The binder covered a surface of the outer membrane lipoprotein carrier protein LolA from Crocinitomicaceae that spanned strands, loops and helices and mixed hydrophobic patches with charged side chains. Every structure and outcome described here came from computational prediction, and none was measured at the bench.

Target sequence: MKPVLLLFIFISLNIYAQEVPLTETELKAFTTRIETETKKLTSLTTDFEQQKHLAFLSNDIQSYGKMFLRADGALKWSYTEPNKYSVIFKNNAIYINDNGKKSTVSGDQDMFKKINHLIAGSVSGKLFNDNDFSIRYFKVDNEIKVKLIPDNKTLKKYLTEVHLYFPQNEALVSKVKLIEPSGDYTLILFKNKKLNVKIDPNIFKH

Starting nanobody sequence: EVQLVESGGGLVQAGGSLRLSCVASGISLSGYILAWYRQPPGNERDWVATIYKSRTNYADSVKGRFTVSRDNAKNTLYLQMNSLEPEDTATYYCWDYDLYIWGQGTLVTVSS

Predicted structure:
């Protein structure tokens, strides 16, 4: 009688955050929440942390600042560390103040304008009607993850995907990830959001 | 207006050297993440070198031959290219990673 060796196969459960597509009902609840809450929004101020991951550098690059958003879509990024500069997106134009040196960005800066439009739209509830992107909606852990995939040939050269992260049951984006074809990415985390605080009009003046 | 303008391209024989310049206006280069890319004829843009403050990195194909540097007083990014090979033939672009701005490009042709 030969003993039968029972081999116990240890299945190691690798628990990865699984992306599950939103159902039609969940999507409608999400978009309705965004639209309802953004109707009440007159302004947003927030701190931000930015991490740039460049495949060709060993360490990521960290930046810090404040973001200001007005309900009409005017958006300002005010970088304070490590370098002081600001970028204003207003009336489909881009204005830069580099430590007191004021200039504009002209020409075909489609990627930069599109990114700022997406972020402004994510807070204003207008994200969902952008014709330049295919939009997919997922739940993952306690977040809703929105993937925007460019349909535009020019944008595809510079942008593989944009990921927007909304905490579950919230209407405001908490994290943005911009992914480039090289594998480089920019990650932006919003912290200490303040809603409907009066913003000094001079903040958006160039 | 913010502009990045490359210059210094041209025709050079294999083994020769060129220095490319990228002059910035509207911003100070010292605070930004900057790179050189190149686009060989009929191909996609390839990364060449990156500079951020004192940190630099290079593509393996140019390491030891190319040097990226910056002159803050002239607001200019440089690419010193030595021991040029025919495979280095491309249009060279400077790139700003923070603002997503390309220069217009300068053509380098390396003849055998």
């Amino acid at each position: 009688m030969k003993p039968v060796l029972l081999l116990f196969i240890f299945i190691s459960l690798n628990i990865y955050a699984q992306e599950v597509p939103l159902t039609e009902t969940e999507l409608k609840a999400f978009t309705t929440r965004i639209e309802t809450e953004t109707k009440k929004l007159t302004s947003l101020t927030t701190d931000f942390e930015q991490q740039k991951h460049l495949a060709f550098l060993s360490n990521d690059i960290q930046s810090y600042g404040k973001m200001f958003l007005r309900a009409d879509g005017a958006l300002k990024w005010s970088y304070t560390e490590p370098n002081k500069y600001s970028v204003i997106f207003k009336n489909n134009a881009i204005y830069i103040n580099d430590n007191g040196k004021k200039s504009t960005v002209s020409g075909d800066q489609d990627m930069f304008k599109k990114i700022n439009h997406l972020i402004a739209g994510s807070v204003s509830g207008k994200l969902f009607n952008d014709n330049d992107f295919s939009i997919r909606y997922f739940k993952v852990d306690n977040e809703i993850k929105v993937k925007l995939i460019p349909d535009n040939k020019t944008l595809k050269k510079y942008l593989t995907e944009v990921h927007l992260y909304f905490p579950q049951n919230e209407a405001l984006v908490s994290k943005v990830k911009l992914i480039e074809p090289s594998g480089d990415y920019t990650l932006i985390l919003f912290k200490n959001k303040k809603l409907n605080v009066k913003i000094d009009p001079n903040i958006f003046k160039h | 207006e913010v502009q990045l303008v490359e210059s210094g391209g041209g025709l050079v024989q294999a083994g020769g050297s060129l220095r490319l310049s990228c002059v910035a206006s509207g911003i100070s280069l010292s605070g930004y993440i900057l790179a050189w890319y190149r686009q060989p004829p009929g191909n996609e843009r390839d990364w060449v070198a990156t500079i951020y403050k004192s940190r630099t990195n290079y593509a393996d194909s140019v390491k030891g031959r190319f040097t990226v540097s910056r002159d803050n007083a002239k607001n200019t990014l440089y690419l010193q290219m030595n021991s040029l090979e025919p495979e280095d033939t491309a249009t060279y672009y400077c790139w700003d990673y923070d603002l997503y701005i390309w220069g217009q490009g300068t053509l380098v042709t390396v003849s055998s």

Residues are numbered sequentially along each chain, not by an antibody scheme. Each mutant was built on and compared with the best design so far, the incumbent.

## Mutant 1

The predicted effect of p.Ile27Lys/p.Asp98Ser was neutral, and neither edit was kept. In CDR1, Lys27 rested against target Asp98, which the isoleucine had only grazed. The binder's own Asp98, in CDR3, made little contact, as did the serine that replaced it.

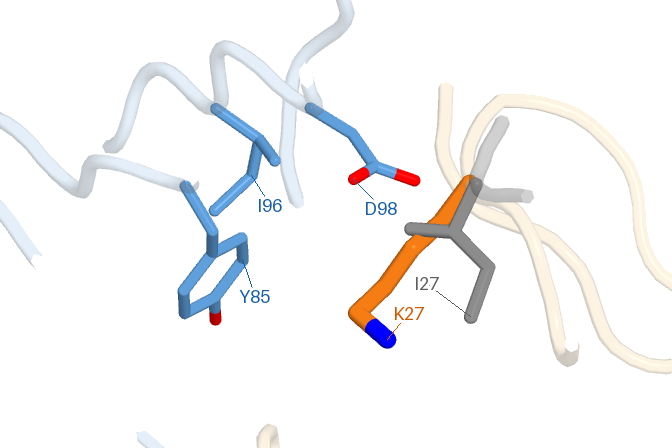
The edit p.Ile27Lys is shown with target Tyr85, Ile96 and Asp98 (old side chain gray, new one orange, target residues blue). The close-ups each come from a single predicted structure, whose polar contacts are dashed; the text goes by what most predictions agree on, which may be fewer bonds.

## Mutant 2

With p.Asp98Asn, predicted binding was essentially unchanged, and the incumbent stayed. Both side chains merely brushed target Lys52 and Tyr85, suggesting that the negative charge contributed little.

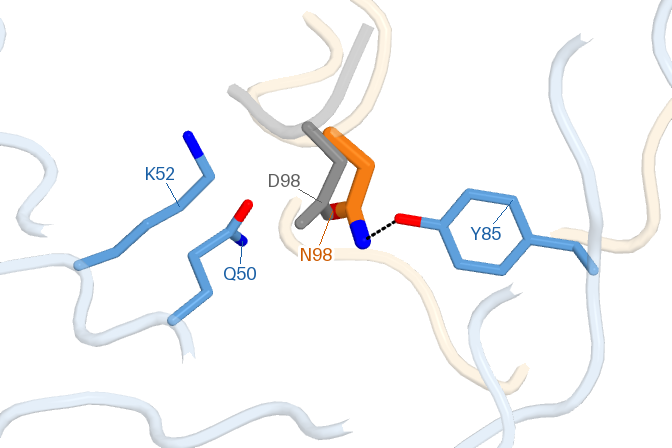
The edit p.Asp98Asn is shown with target Gln50, Lys52 and Tyr85.

## Mutant 3

The p.Tyr32Glu/p.Leu99Met mutant was predicted to bind far worse. Tyr32 in CDR1 had lain against target Tyr85 and hydrogen-bonded to target Asp98, while Leu99 in CDR3 had contacted target Ile96 and Phe112. The mutant could not be placed reliably, so its contacts were unknown. Repulsion between Glu32 and target Asp98 was plausible, but the two edits' effects could not be separated.

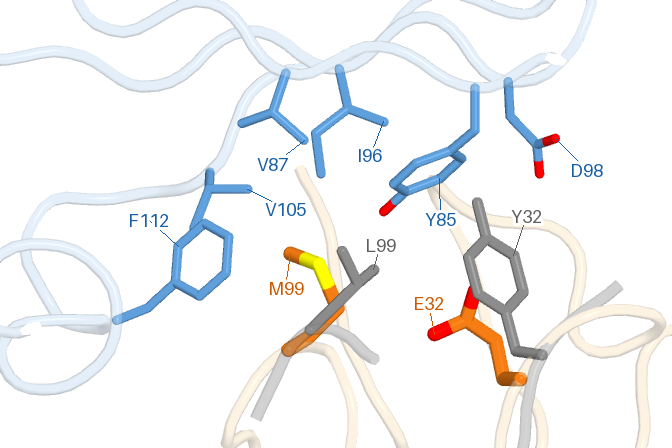
The edits p.Tyr32Glu/p.Leu99Met are shown with target Tyr85, Ile96, Asp98 and Phe112.

## Mutant 4

The edit p.Asp98Leu had a strongly negative predicted effect. Leucine settled against target Tyr85, but binder Tyr97 lost its backbone hydrogen bond to target Lys52, and binder Tyr32 lost its packing against target Asp98. A hydrophobic side chain here may have disturbed the surrounding loops.

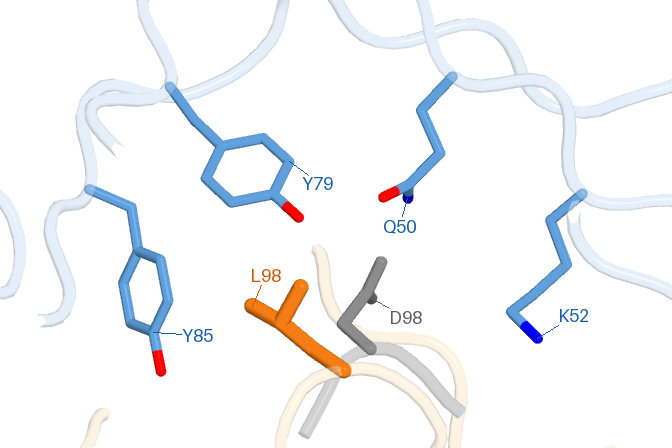
The edit p.Asp98Leu is shown with target Gln50, Lys52, Tyr79 and Tyr85.

## Mutant 5

Predicted binding worsened with p.Leu99Val. The valine contacted target Tyr85 instead of Ile96 and Phe112, probably because it was too short to reach that hydrophobic pair.

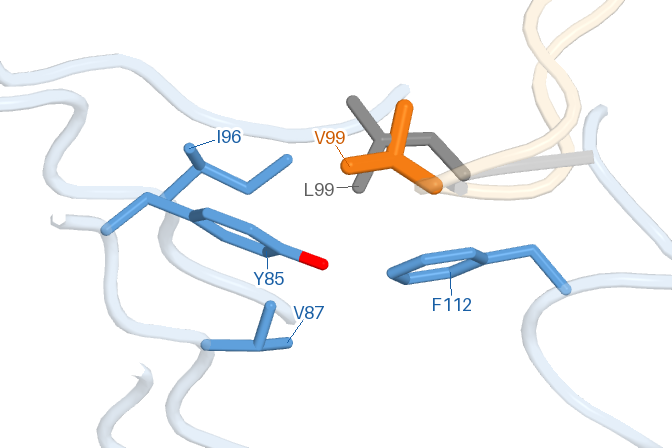
The edit p.Leu99Val is shown with target Tyr85, Val87, Ile96 and Phe112.

## Mutant 6

For p.Tyr52Ala, the predicted effect was negative. The CDR2 tyrosine had covered target Ile61, which alanine scarcely reached, and binder Asn57 lost its hydrogen bond to the backbone of target Phe56. The ring appeared to supply useful hydrophobic contact.

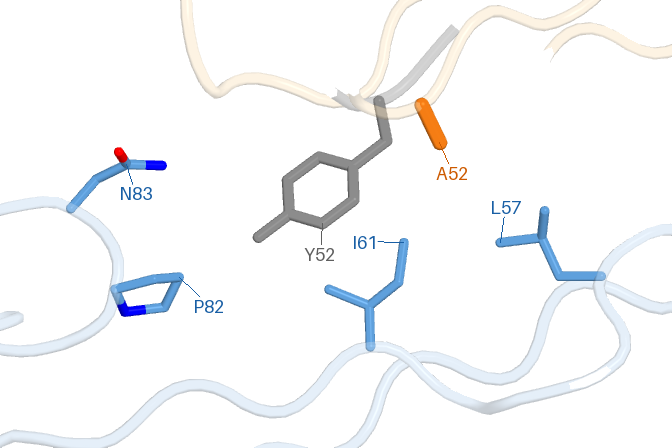
The edit p.Tyr52Ala is shown with target Leu57, Ile61, Pro82 and Asn83.

## Mutant 7

The p.Ile33Val mutant was predicted to bind about as well as the incumbent and was not kept. This CDR1 residue lost contact with target Lys52 but retained target Leu54 and Ile61, for which a smaller branched side chain seemed sufficient.

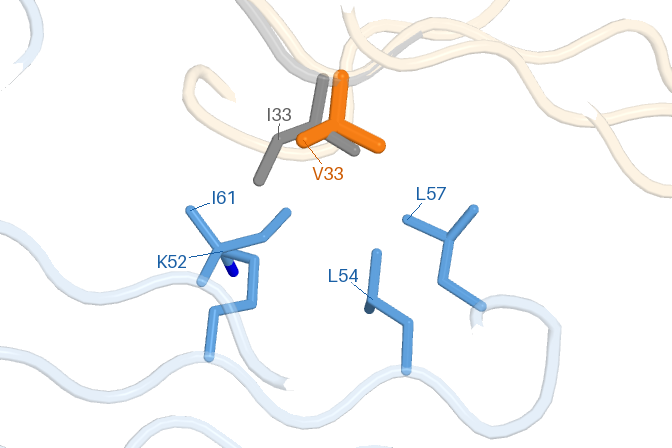
The edit p.Ile33Val is shown with target Lys52, Leu54, Leu57 and Ile61.

## Mutant 8

With p.Leu99Glu, the nanobody was predicted to bind far worse. No dependable bound arrangement emerged. The likely reason was the cost of burying a carboxylate where leucine had met target Ile96 and Phe112.

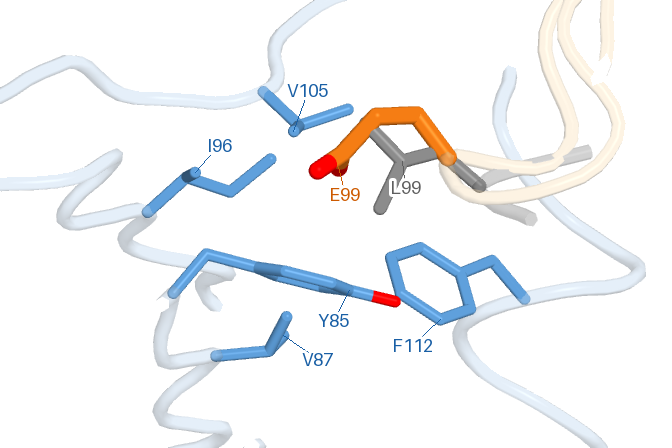
The edit p.Leu99Glu is shown laid onto the incumbent's pose, with target Tyr85, Val87, Ile96, Val105 and Phe112.

## Mutant 9

The predicted effect of p.Asn57Gly/p.Asp98Asn was positive, and this mutant became the incumbent. Gly57 in CDR2 gave up the asparagine's hydrogen bond and packing with target Phe56. Binder Thr50 shifted from target Leu57 to Phe56, binder Arg55 met target Leu57, and binder Asn98 made little contact.

Because p.Asp98Asn alone had been neutral, the glycine probably mattered, by itself or in combination. The contacts did not explain why, since the same CDR2 shifts had appeared in mutants that brought no gain.

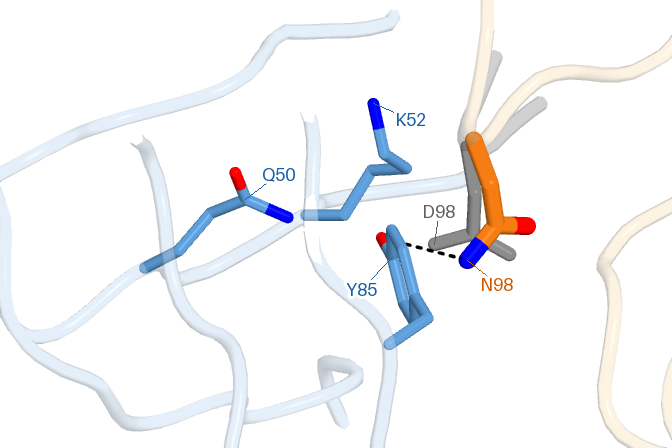
The edit p.Asp98Asn is shown with target Gln50, Lys52 and Tyr85.

## Mutant 10

The p.Tyr97Lys mutant was predicted to bind better and replaced the incumbent. This CDR3 position kept its backbone hydrogen bond to target Lys52 and its contact with target Leu54, and added salt bridges to target Glu180 and Asp184. Lysine apparently suited both features of the site, offering an aliphatic stem to the leucine and a positive tip to the acids.

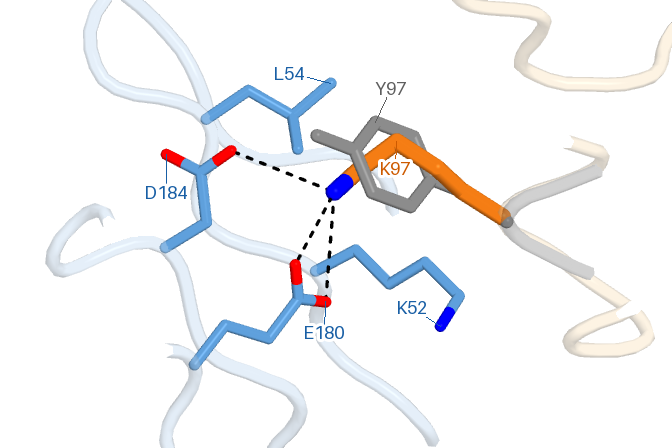
The edit p.Tyr97Lys is shown with target Lys52, Leu54, Glu180 and Asp184.

## Mutant 11

Together, p.Tyr32Trp/p.Tyr100Trp left predicted binding about the same and were not carried forward. Trp32 stayed against target Tyr85 but lost the hydrogen bond to target Asp98. In CDR3, Trp100 traded hydrogen bonds to target Lys52 and Thr186 for wider packing, adding target Ile115, Tyr158 and Glu180 to Met111. Gains and losses may have cancelled.

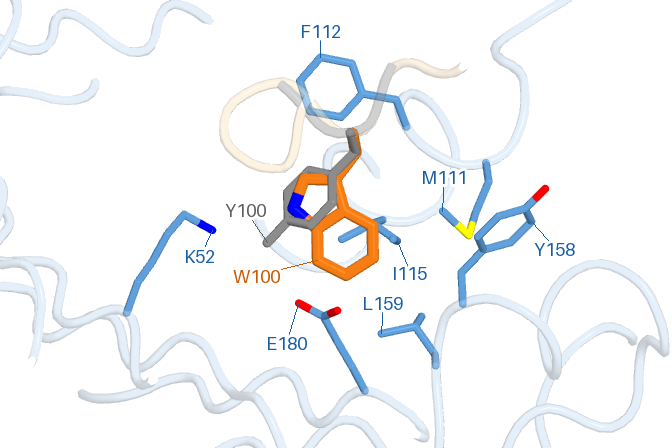
The edit p.Tyr100Trp is shown with target Lys52, Met111, Ile115, Tyr158 and Glu180.

## Mutant 12

The pair p.Ser28Lys/p.Tyr32Glu had a negative predicted effect. Both CDR1 positions lost their hydrogen bonds to target Asp98. Glu32 found no lasting partner where tyrosine had lain against target Asn83 and Tyr85. This again suggested that position 32 favored a ring over an acid, although the glutamate was never tested alone.

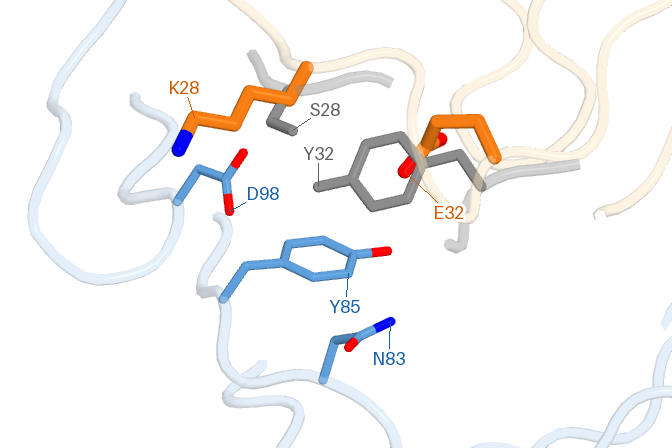
The edits p.Ser28Lys/p.Tyr32Glu are shown with target Asn83, Tyr85 and Asp98.

## Mutant 13

Predicted binding was far worse with p.Ile27Asp/p.Thr56Tyr. Asp27 lost the isoleucine's contact with target Asp98, and hydrogen bonds from binder Ser28, Gly31 and Tyr32 disappeared. Position 56 in CDR2 only skimmed target Phe56 before and after. Like charges may have pushed CDR1 away, though a contribution from Tyr56 could not be excluded.

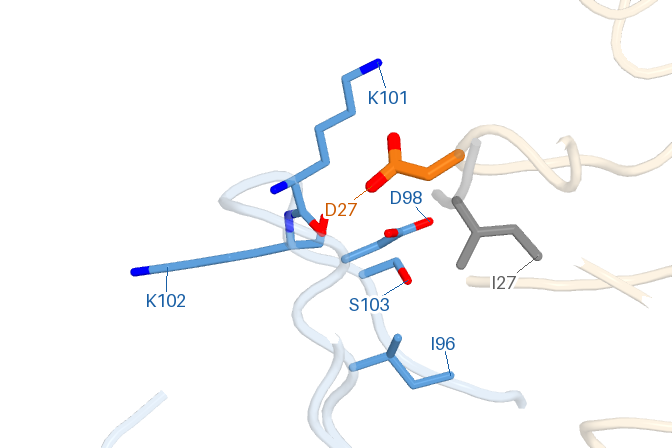
The edit p.Ile27Asp is shown with target Ile96, Asp98, Lys101 and Ser103.

## Mutant 14

The predicted effect of p.Lys97Asp was negative. Aspartate kept the backbone hydrogen bond to target Lys52 and gained a salt bridge with it, but lost the bridges to target Glu180 and Asp184 and the contact with target Leu54. It also sat close to Glu180, so the new ion pair probably could not offset both the losses and the repulsion.

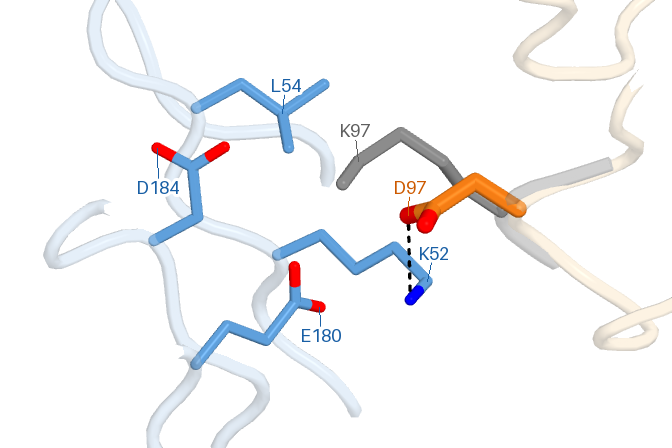
The edit p.Lys97Asp is shown with target Lys52, Leu54, Glu180 and Asp184.

## Mutant 15

With p.Gly31Asn/p.Arg55Lys, the nanobody was predicted to bind better and became the incumbent. Position 31 in CDR1 lost its backbone hydrogen bond to target Asn83, while Lys55 in CDR2 lay against target Leu57 as arginine had. Neither local change explained the gain.

In CDR3, binder Trp95 and Tyr100 gained contact with target Tyr158, and binder Leu99 with target Phe112, while hydrogen bonds to target Lys52 were lost. The loop may have settled more favorably against the helices, but neither edit could be credited alone.

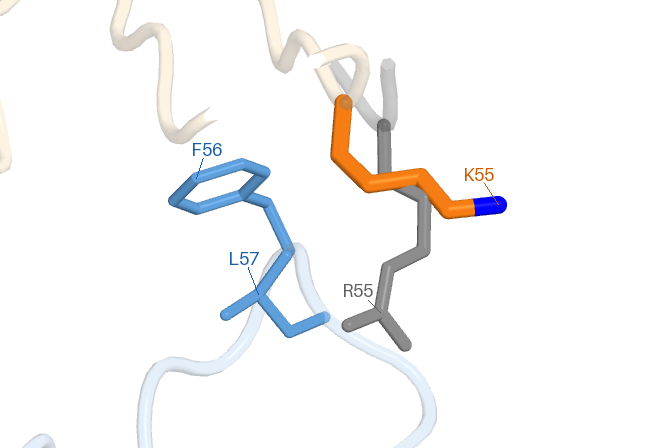
The edit p.Arg55Lys is shown with target Phe56 and Leu57.

## Mutant 16

The edits p.Tyr52Phe/p.Asn98Ile had a strongly negative predicted effect. Phe52 still covered target Ile61, and Ile98, like the asparagine, hardly met the target, so the contacts offered little explanation. The result echoed p.Asp98Leu and hinted that binder position 98 disfavored hydrophobic residues, although losing the Tyr52 hydroxyl may also have mattered.

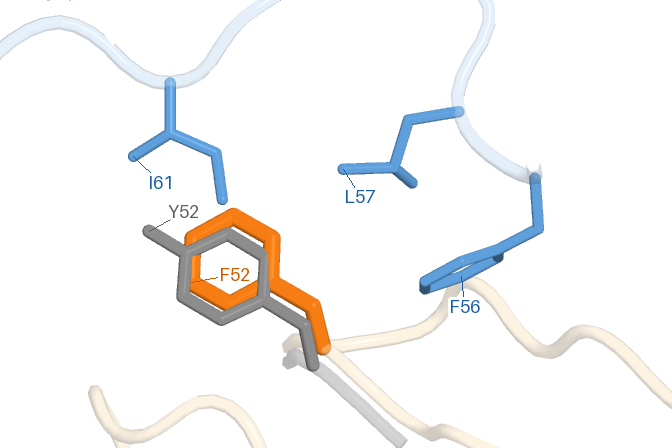
The edit p.Tyr52Phe is shown with target Phe56, Leu57 and Ile61.

## Mutant 17

The p.Ile33Thr/p.Thr56Asn mutant was predicted to bind far worse. Thr33 only grazed target Leu54 and Ile61, against which isoleucine had packed, and binder Tyr32 lost its packing against target Tyr85. Binder position 56 remained peripheral. Since the similarly sized valine had been tolerated, threonine's polarity was a plausible cause, but the edit was not isolated.

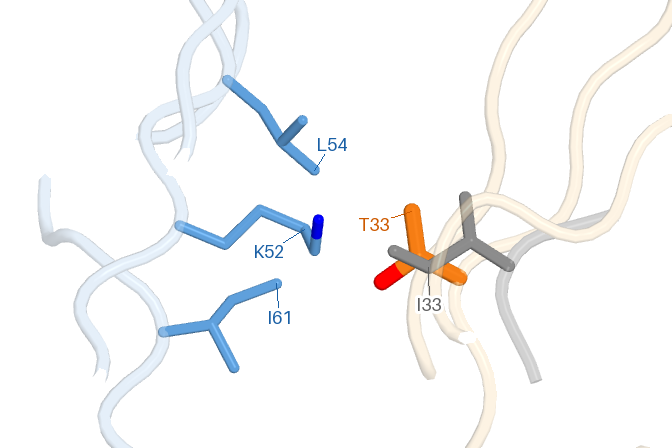
The edit p.Ile33Thr is shown with target Lys52, Leu54 and Ile61.

## The final design

Mutant 15 was the best overall. It carried p.Gly31Asn/p.Arg55Lys/p.Asn57Gly/p.Tyr97Lys/p.Asp98Asn and was predicted to bind far better than the starting nanobody, with a confidently modelled interface.

Final sequence: EVQLVESGGGLVQAGGSLRLSCVASGISLSNYILAWYRQPPGNERDWVATIYKSKTGYADSVKGRFTVSRDNAKNTLYLQMNSLEPEDTATYYCWDKNLYIWGQGTLVTVSS

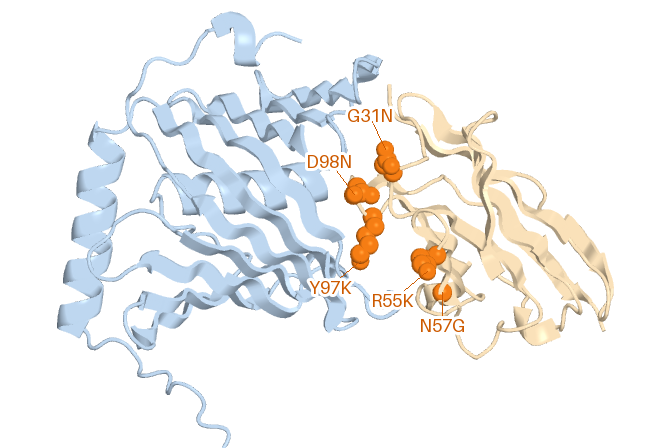
The final complex is shown with the target in pale blue, the binder in pale orange and side chains that differ from the start as orange spheres.

## What the target favored

In CDR3, the predictions favored lysine at position 97 to pair with target Glu180 and Asp184, and leucine at 99 to reach target Ile96 and Phe112. Aromatic residues at binder positions 95 and 100 covered the target's helical surface around Met111, Ile115 and Tyr158. In CDR1 and CDR2, the predictions favored an aromatic ring at 32 against target Tyr85, isoleucine or valine at 33 against target Leu54 and Ile61, and tyrosine at 52 against target Ile61. Binder Asn31, Lys55 and Gly57 were favored too, but were tested only in paired edits.

The predictions argued against shortening or charging binder Leu99, trimming Tyr52 to alanine, placing an acid at 97, or replacing a small polar residue at 98 with a hydrophobic one. Less certainly, because the evidence came from paired edits, they also argued against a polar residue at binder position 33 and against acids at 27 or 32, beside target Asp98.